The surface that this nanobody covered was made of one face of a helix, several strands beside it and the loops along their edges. It offered a cluster of aromatic and methionine side chains, bordered by acidic ones, and it belonged to our target, a lumazine-binding protein from Rhodobacterales, or possibly one domain of that protein.

Here is the target: MRTSDDIAIRETIDRYVEGMRTADVALLRSAFHEHANMFGDFGDELMAAPIETLFDWASAELEPGATGADHRVEIGDIEIAGGVALARVHERGFFGGNAREFLTLVRSDEGWRISSKSWATVG

And here is the starting nanobody: QVQLQESGGGLVQPGGSLRLSCAASGFTFSRSSMNWVRQAPEKGLEWVSAIFHNGSLTYYKDSVKGRFTVSRDNAKNTLYLQMNSLKPEDAAQYYCAKGHFFVRDNIDYRGQGTQVTVSS

Predicted starting complex, target first:
Amino acid sequence: MRTSDDIAIRETIDRYVEGMRTADVALLRSAFHEHANMFGDFGDELMAAPIETLFDWASAELEPGATGADHRVEIGDIEIAGGVALARVHERGFFGGNAREFLTLVRSDEGWRISSKSWATVG
Amino acid sequence: QVQLQESGGGLVQPGGSLRLSCAASGFTFSRSSMNWVRQAPEKGLEWVSAIFHNGSLTYYKDSVKGRFTVSRDNAKNTLYLQMNSLKPEDAAQYYCAKGHFFVRDNIDYRGQGTQVTVSS
């Protein structure tokens, strides 16, 4: 049985995924805390940026369906400690590749929001 | 259709400089992140540099950081790579590529390339 916080966190991650799939920048933004950050590991390079960089990219470059017809997302077990949480996410068929993501989340007045997104491209 | 034309390659001595250009057409260049990639003989395709659609973010492979500078002129639909302090290991066919900024392995398109040769 999933807790109400577990369900709400999964719904937040679903908004991030749906925002990406549909190029809905407002929906995408609604999944993140305003001070969120992101880190991407591409092997011999590291991308580090405030989350606004993702929204700027999505506004300019992302088109509906660009993530791919075979895009699948698996949300693993969620670890919750009071008003903070950790989630593990696998994205398959994500722009023709695969990504392993580690998310942290915080509870705020606006509900649960992603506070950090760290990912690595795999395969 | 997407068209990319690289130019500016040539033969230089170690420590020399070259400036590569990439003329783009057939897509909205100002809305696309762009990349430079290279391929040396008997090696796979190697990512070199990336630049955001508006030029606000640039990223480099560690081995070229501080020596290479990527830039773009969205009014001219042109991508550039300034290569300074060239080393023999930089010799390769260089390509500009259109792809997704956050997914390095998903390169949609690249041009025919321009050859950079570094010899003593």

Every structure and outcome was computed rather than measured, with each change judged from how its predicted interface was rated. Residues are numbered sequentially along each chain, without an antibody numbering scheme.

In the starting model, the binder's CDR1 and CDR2 lay against the helix. Its Arg31 and Ser33 hydrogen-bonded to the target's Ala60 backbone and Glu61, respectively. CDR3 covered the hydrophobic cluster, while the binder's Arg104 and framework Lys61 formed salt bridges with the target's Asp44. From there a script chose the changes, making each candidate from the best design so far.

We begin with F52T/H53Y, in the event of which affinity for the target was predicted to fall sharply. In CDR2, the binder's Phe52 had rested on the target's Thr53 and Trp57, and its His53 on Ala60 and Glu61 of the same helix. The candidate could not be placed reliably, so there were no new contacts to read. Threonine may have covered too little of the helix, or tyrosine may have crowded it, but the two effects could not be separated. The starting design stayed.

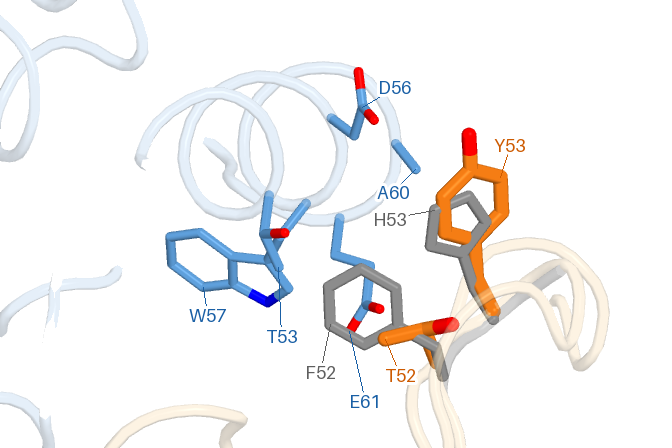
F52T/H53Y near the target's Thr53, Trp57, Ala60 and Glu61, with old side chains in gray, new ones in orange and target residues in blue. Only one of the repeated predictions is pictured each time, with dashes for its possible hydrogen bonds; the text goes by what most predictions agree on, which may be fewer bonds.

The F102E/R104L candidate performed worse against the target, in the prediction, than the best design so far. The binder's Phe102, in CDR3, had sat among the target's Met38, Met47, Leu54, Trp57 and Trp119. Its Arg104 had lain against the target's Phe42, bonded to that residue's backbone and paired with Asp44. No dependable pose emerged afterward. Putting a charge among greasy side chains and removing one beside an acid could each have been costly, and neither change was kept.

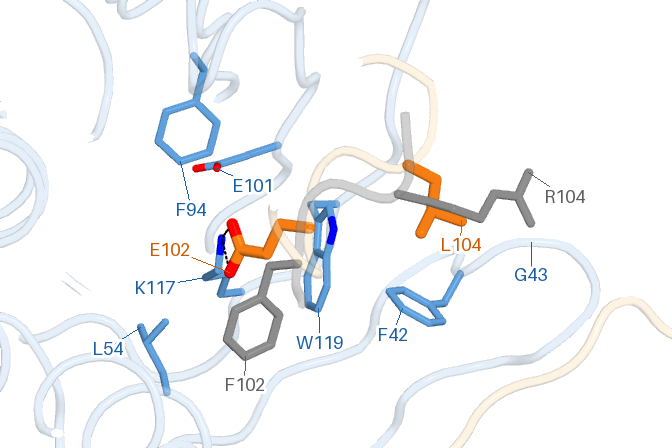
F102E/R104L with the target's Phe42, Leu54, Phe94 and Trp119.

F101I/V103F, compared with the best design so far, produced roughly equivalent predicted binding. The binder's Phe101 had leaned on the target's Met47, whereas isoleucine only grazed Phe42 and Trp57. At binder position 103, valine had met the target's Phe95, and phenylalanine reached Trp57 and Phe94 as well. Other contacts appeared too, including a salt bridge from the binder's Arg104 to the target's Glu45. Gains and losses may have cancelled, and the pair was not carried forward.

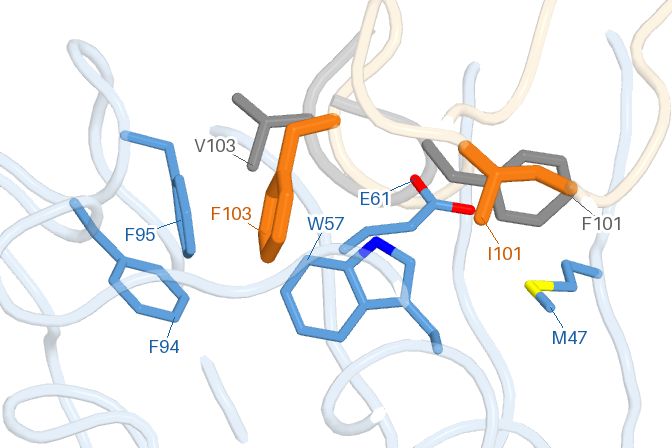
F101I/V103F with the target's Met47, Trp57, Phe94 and Phe95.

As for H100F, the modelled binder ended up binding about as well as before. Histidine at this CDR3 position had touched the target's Phe95, and phenylalanine settled against Trp57 instead. That looked like an even trade of one aromatic partner for another, and the histidine remained.

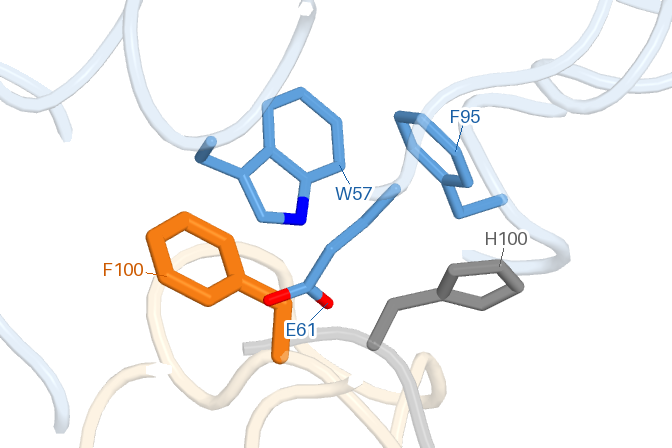
H100F beside the target's Trp57, Glu61 and Phe95.

When the binder underwent F102M, its complex with the target was expected to form less readily. Methionine still met the target's Leu54, Trp57 and Trp119, and added Phe94, but it gave up Met38 and Met47. The binder's neighboring Phe101 picked up the target's Met38 and Thr53 without making good the difference. I would infer that being hydrophobic was not enough here, and that a broad, rigid ring filled the space better than a flexible chain. The binder kept Phe102.

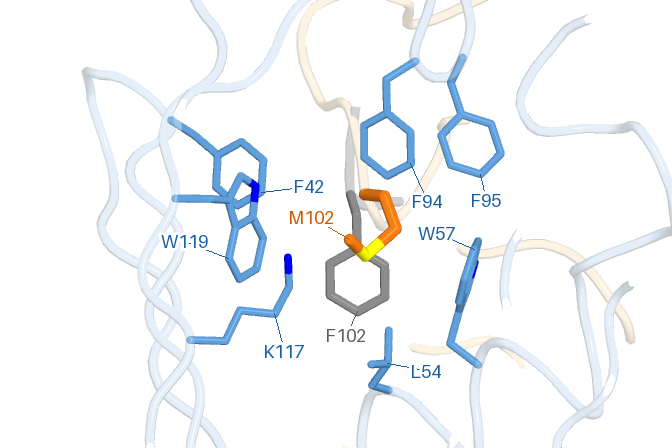
F102M among the target's Leu54, Trp57, Phe94 and Trp119.

With N106D, predicted affinity stayed about where it was. The binder's Asn106, in CDR3, had lain against the target's Phe95 and hydrogen-bonded to its backbone, while aspartate hardly reached that residue. The bond apparently contributed little, perhaps because water could serve the same groups about as well. The change was set aside.

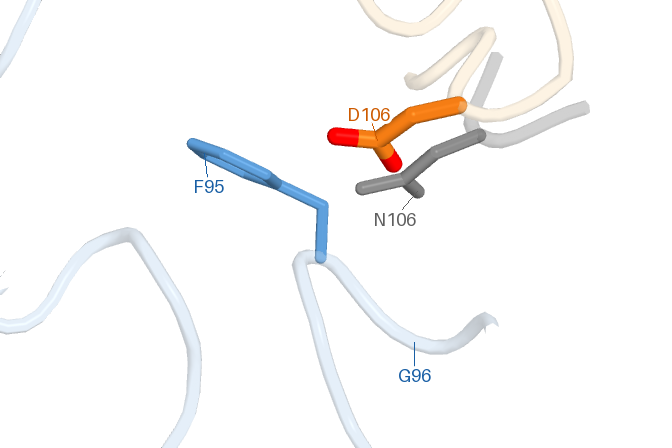
N106D next to the target's Phe95 and Gly96.

Against the target, the Y59R candidate was computed to perform better than the best design so far. Tyrosine at this CDR2 position had contacted the target's Met47, and arginine lay along Phe42 and Glu45, in the loop that also carried Asp44. A long side chain with a positive tip plausibly suited a loop that was both aromatic and acidic. Elsewhere, the binder's Phe102 gained the target's Thr53, its Phe101 left the target's Met47, and its Asn106 lost the backbone hydrogen bond. Y59R was carried forward.

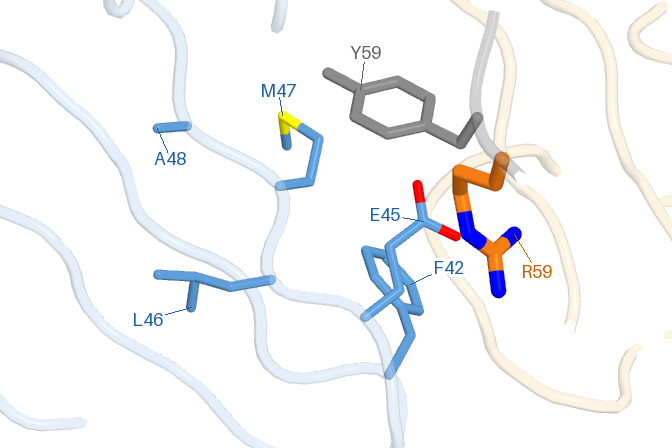
Y59R with the target's Phe42, Glu45 and Met47.

Set against that new best design, R59S/F102T produced far looser predicted binding. The binder's Ser59 scarcely reached the target's Glu45, and its Thr102 only brushed the target's Phe42 and Trp57, leaving most of the hydrophobic pocket untouched. The binder's Phe101 regained the target's Met47, to little avail. Both new side chains were probably too short for their sites, though this candidate could not apportion the damage. Both changes were dropped.

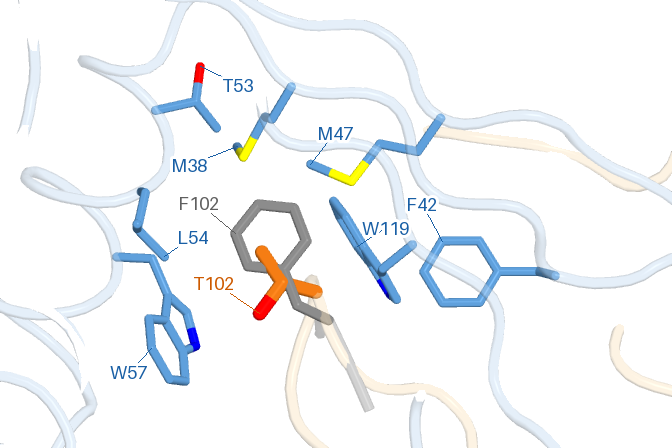
F102T among the target's Met38, Phe42, Met47, Leu54, Trp57 and Trp119.

As for R59Y/D105F, the binder ended up binding worse in the model. Its Tyr59 touched the target's Phe42, Glu45 and Met47, while CDR3 position 105 made no steady contact as either aspartate or phenylalanine. The binder even gained a salt bridge from its Lys65 to the target's Glu45, so the contacts alone did not explain the decline. Losing the arginine's charge was one possible cause, and an effect on the shape of CDR3 another. Neither change was retained.

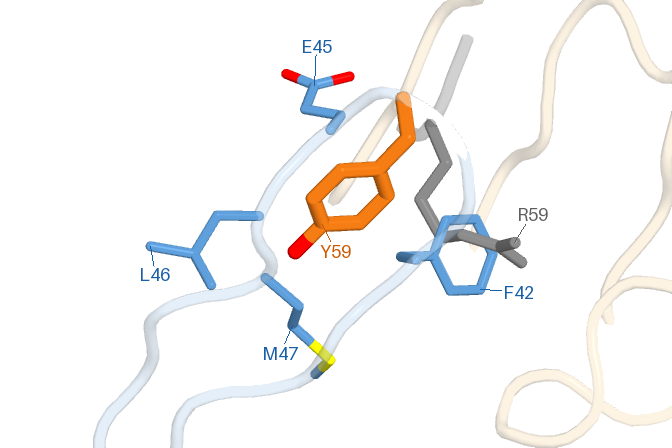
R59Y beside the target's Phe42, Glu45, Leu46 and Met47.

Once the binder underwent F102N, the complex was predicted to form far less readily. Phenylalanine had filled the pocket between the target's methionines and tryptophans, and with asparagine the binder found no convincing placement. Here the loss belonged to a single change. A small polar amide presumably neither filled that space nor found partners to repay the cost of shedding its water, which would also explain why methionine had done less harm. Phe102 stayed in the binder.

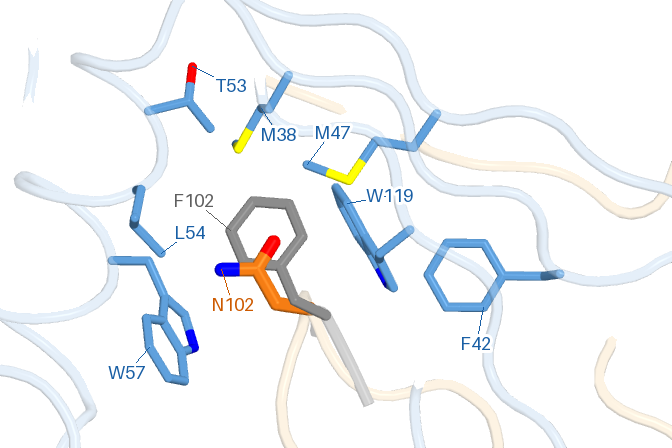
F102N with the target's Met38, Met47, Leu54, Trp57 and Trp119.

In the event of N54Y, affinity was expected to drop steeply. The binder's Asn54, in CDR2, had hydrogen-bonded to Asp56 on the target's helix, and the tyrosine candidate's pose was too uncertain to interpret. The bulky ring may have broken that bond and crowded the helix, or disturbed a turn that favored asparagine. The change was discarded.

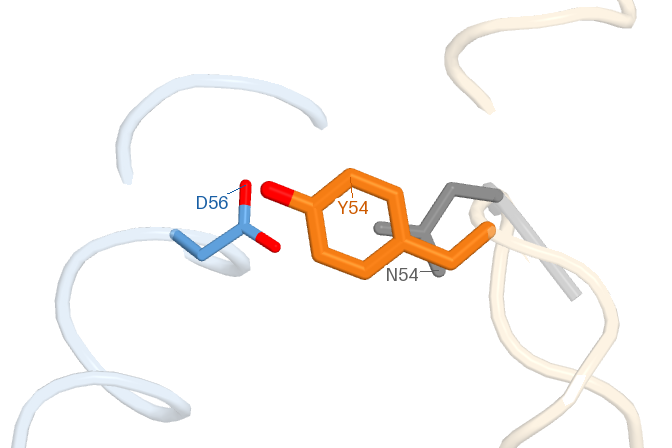
N54Y near the target's Asp56, with the candidate laid onto the earlier design's pose.

The N106R candidate performed better against the target, by prediction, than the best design so far. Asparagine at this binder position was by then only skimming the target's Phe95, and arginine made similarly faint contact with Phe95 and Ala66. The binder's His53 also slipped off the target's Glu61, so the contacts did not account for the gain. Longer-range attraction to an acidic target was conceivable, although aspartate here had carried no evident penalty. N106R joined Y59R.

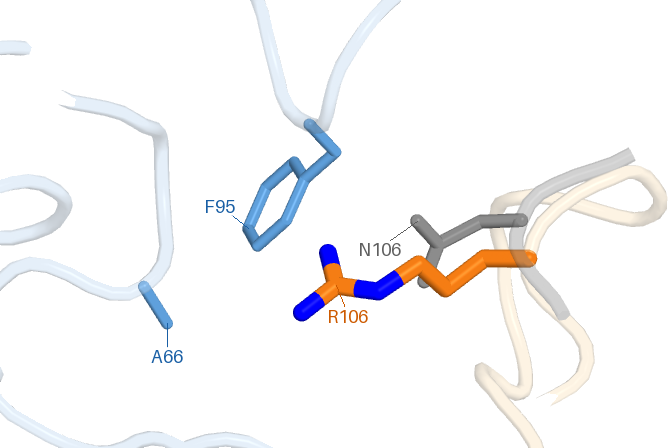
N106R near the target's Ala66 and Phe95.

H100F, compared this time with the design carrying both arginines, produced looser predicted binding. In this setting the binder's His100 touched both Trp57 and Phe95 of the target, and phenylalanine held only Phe95. What had earlier been an exchange of partners was now simply a loss, which may be why the same change fared differently. The histidine was kept.

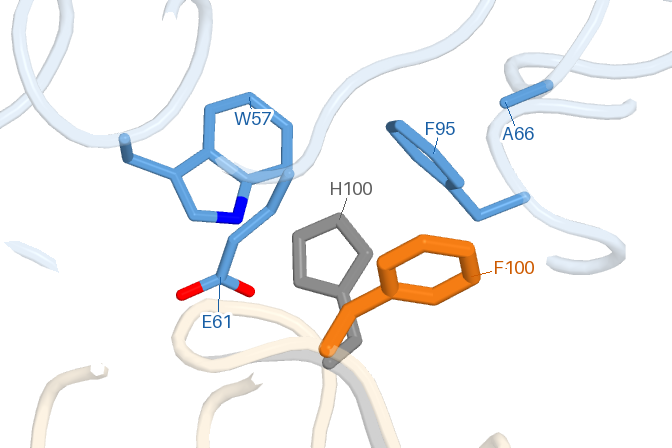
H100F with the target's Trp57, Glu61, Ala66 and Phe95.

As for R59Y on its own, the binder was predicted to end up binding far worse. Its Arg59 had by now been lying across the target's Phe42, Glu45 and Met47, with a salt bridge to Glu45. Tyrosine still touched Glu45 and Met47 but lost both Phe42 and the bridge. The binder also lost a backbone hydrogen bond from its Asp62 to the target's Asp44, and its His100 left the target's Trp57. This suggested that the arginine helped seat the binder along the whole acidic loop, and it stayed.

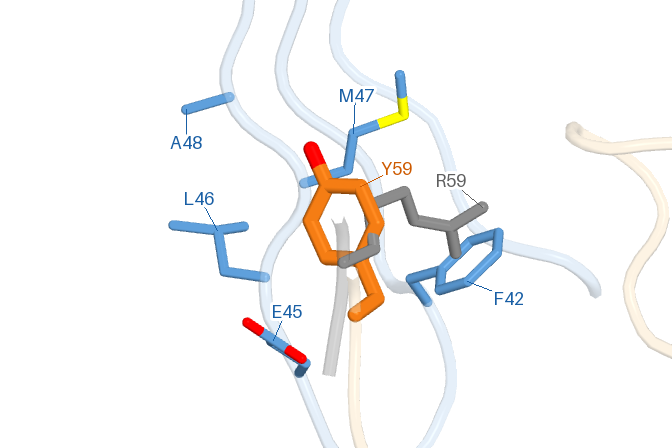
R59Y against the target's Phe42, Glu45 and Met47.

When the binder took on L57V, the modelled complex formed about as readily as before. Leucine at this CDR2 position had only glanced off the target's Ala49 and Thr53, and valine kept a faint touch on Thr53. There was probably little to lose by shortening so peripheral a side chain, and the leucine was left in place.

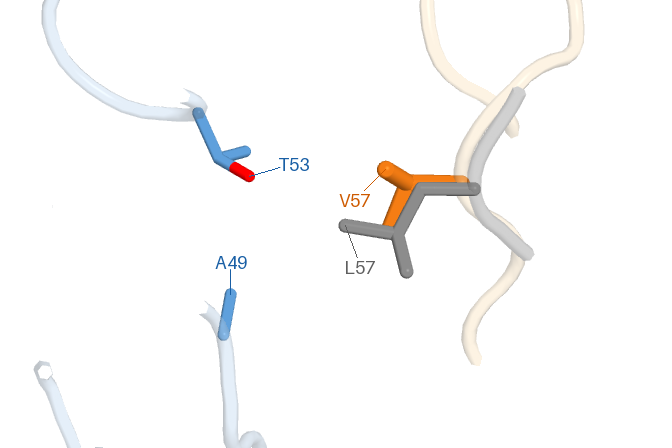
L57V near the target's Ala49 and Thr53.

With F52L/V103Y, affinity for the target was predicted to increase. The binder's Phe52 had covered the target's Thr53, Asp56 and Trp57, and leucine held only Trp57, but the binder's neighboring His53 gained a hydrogen bond to the target's Asp56 backbone. At binder position 103, tyrosine extended valine's contact with the target's Phe95 to include Phe94. Leucine may have let CDR2 settle against the helix, and tyrosine may have added useful aromatic contact. Neither was tested alone, and a ring at 103 had earlier brought no net gain alongside F101I, so the credit went to the pair. Both were kept.

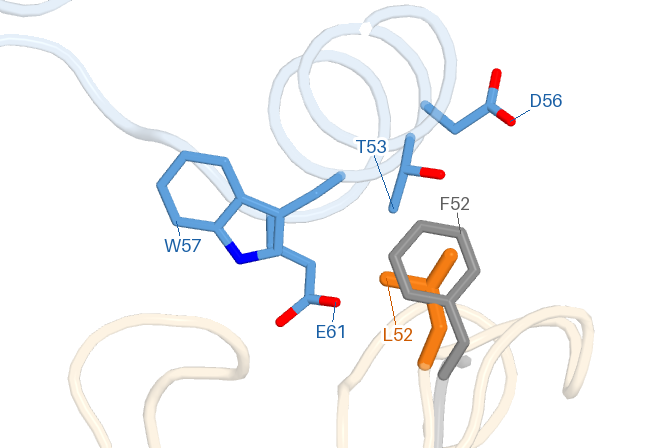
F52L beside the target's Thr53, Asp56, Trp57 and Glu61.

That left F52L/Y59R/V103Y/N106R as the best design overall, with a confidently modelled interface and far better predicted binding than the start.

Here is its sequence: QVQLQESGGGLVQPGGSLRLSCAASGFTFSRSSMNWVRQAPEKGLEWVSAILHNGSLTRYKDSVKGRFTVSRDNAKNTLYLQMNSLKPEDAAQYYCAKGHFFYRDRIDYRGQGTQVTVSS

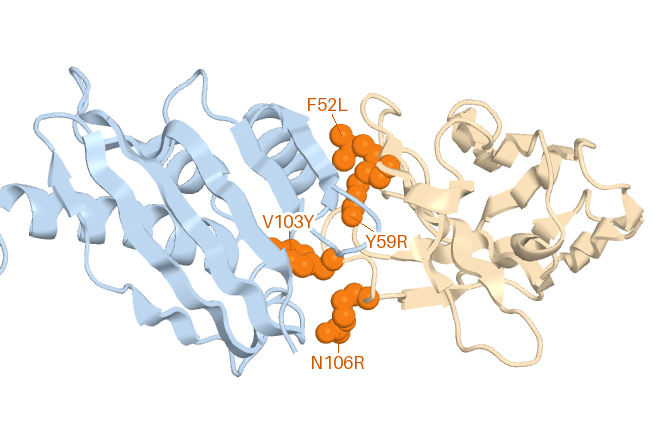
The whole final complex, with the target in pale blue, the binder in pale orange and the side chains that differ from the start as orange spheres.

So what did this target want from a binder? The predictions favored phenylalanine at binder position 102, set among the target's Met38, Met47, Leu54 and Trp57, and arginine at position 59, lying across the target's Phe42 and paired with Glu45. The binder's Lys61 and Arg104 added positive charge along the same acidic loop, though neither was tested alone. Near the target's Phe95, the predictions preferred a binder with histidine at 100 and, for unclear reasons, arginine at 106. They also favored leucine at 52 together with tyrosine at 103, facing the target's aromatic rings, and a small hydrogen-bonding asparagine at 54, facing its helix.

They argued against flexible, small or polar replacements at binder position 102, against giving up the arginine at 59, and against a bulky ring at 54 or the pairing of Thr52 with Tyr53. The binder they favored filled the hydrophobic center with a ring and met the acidic rim with long, positively charged side chains.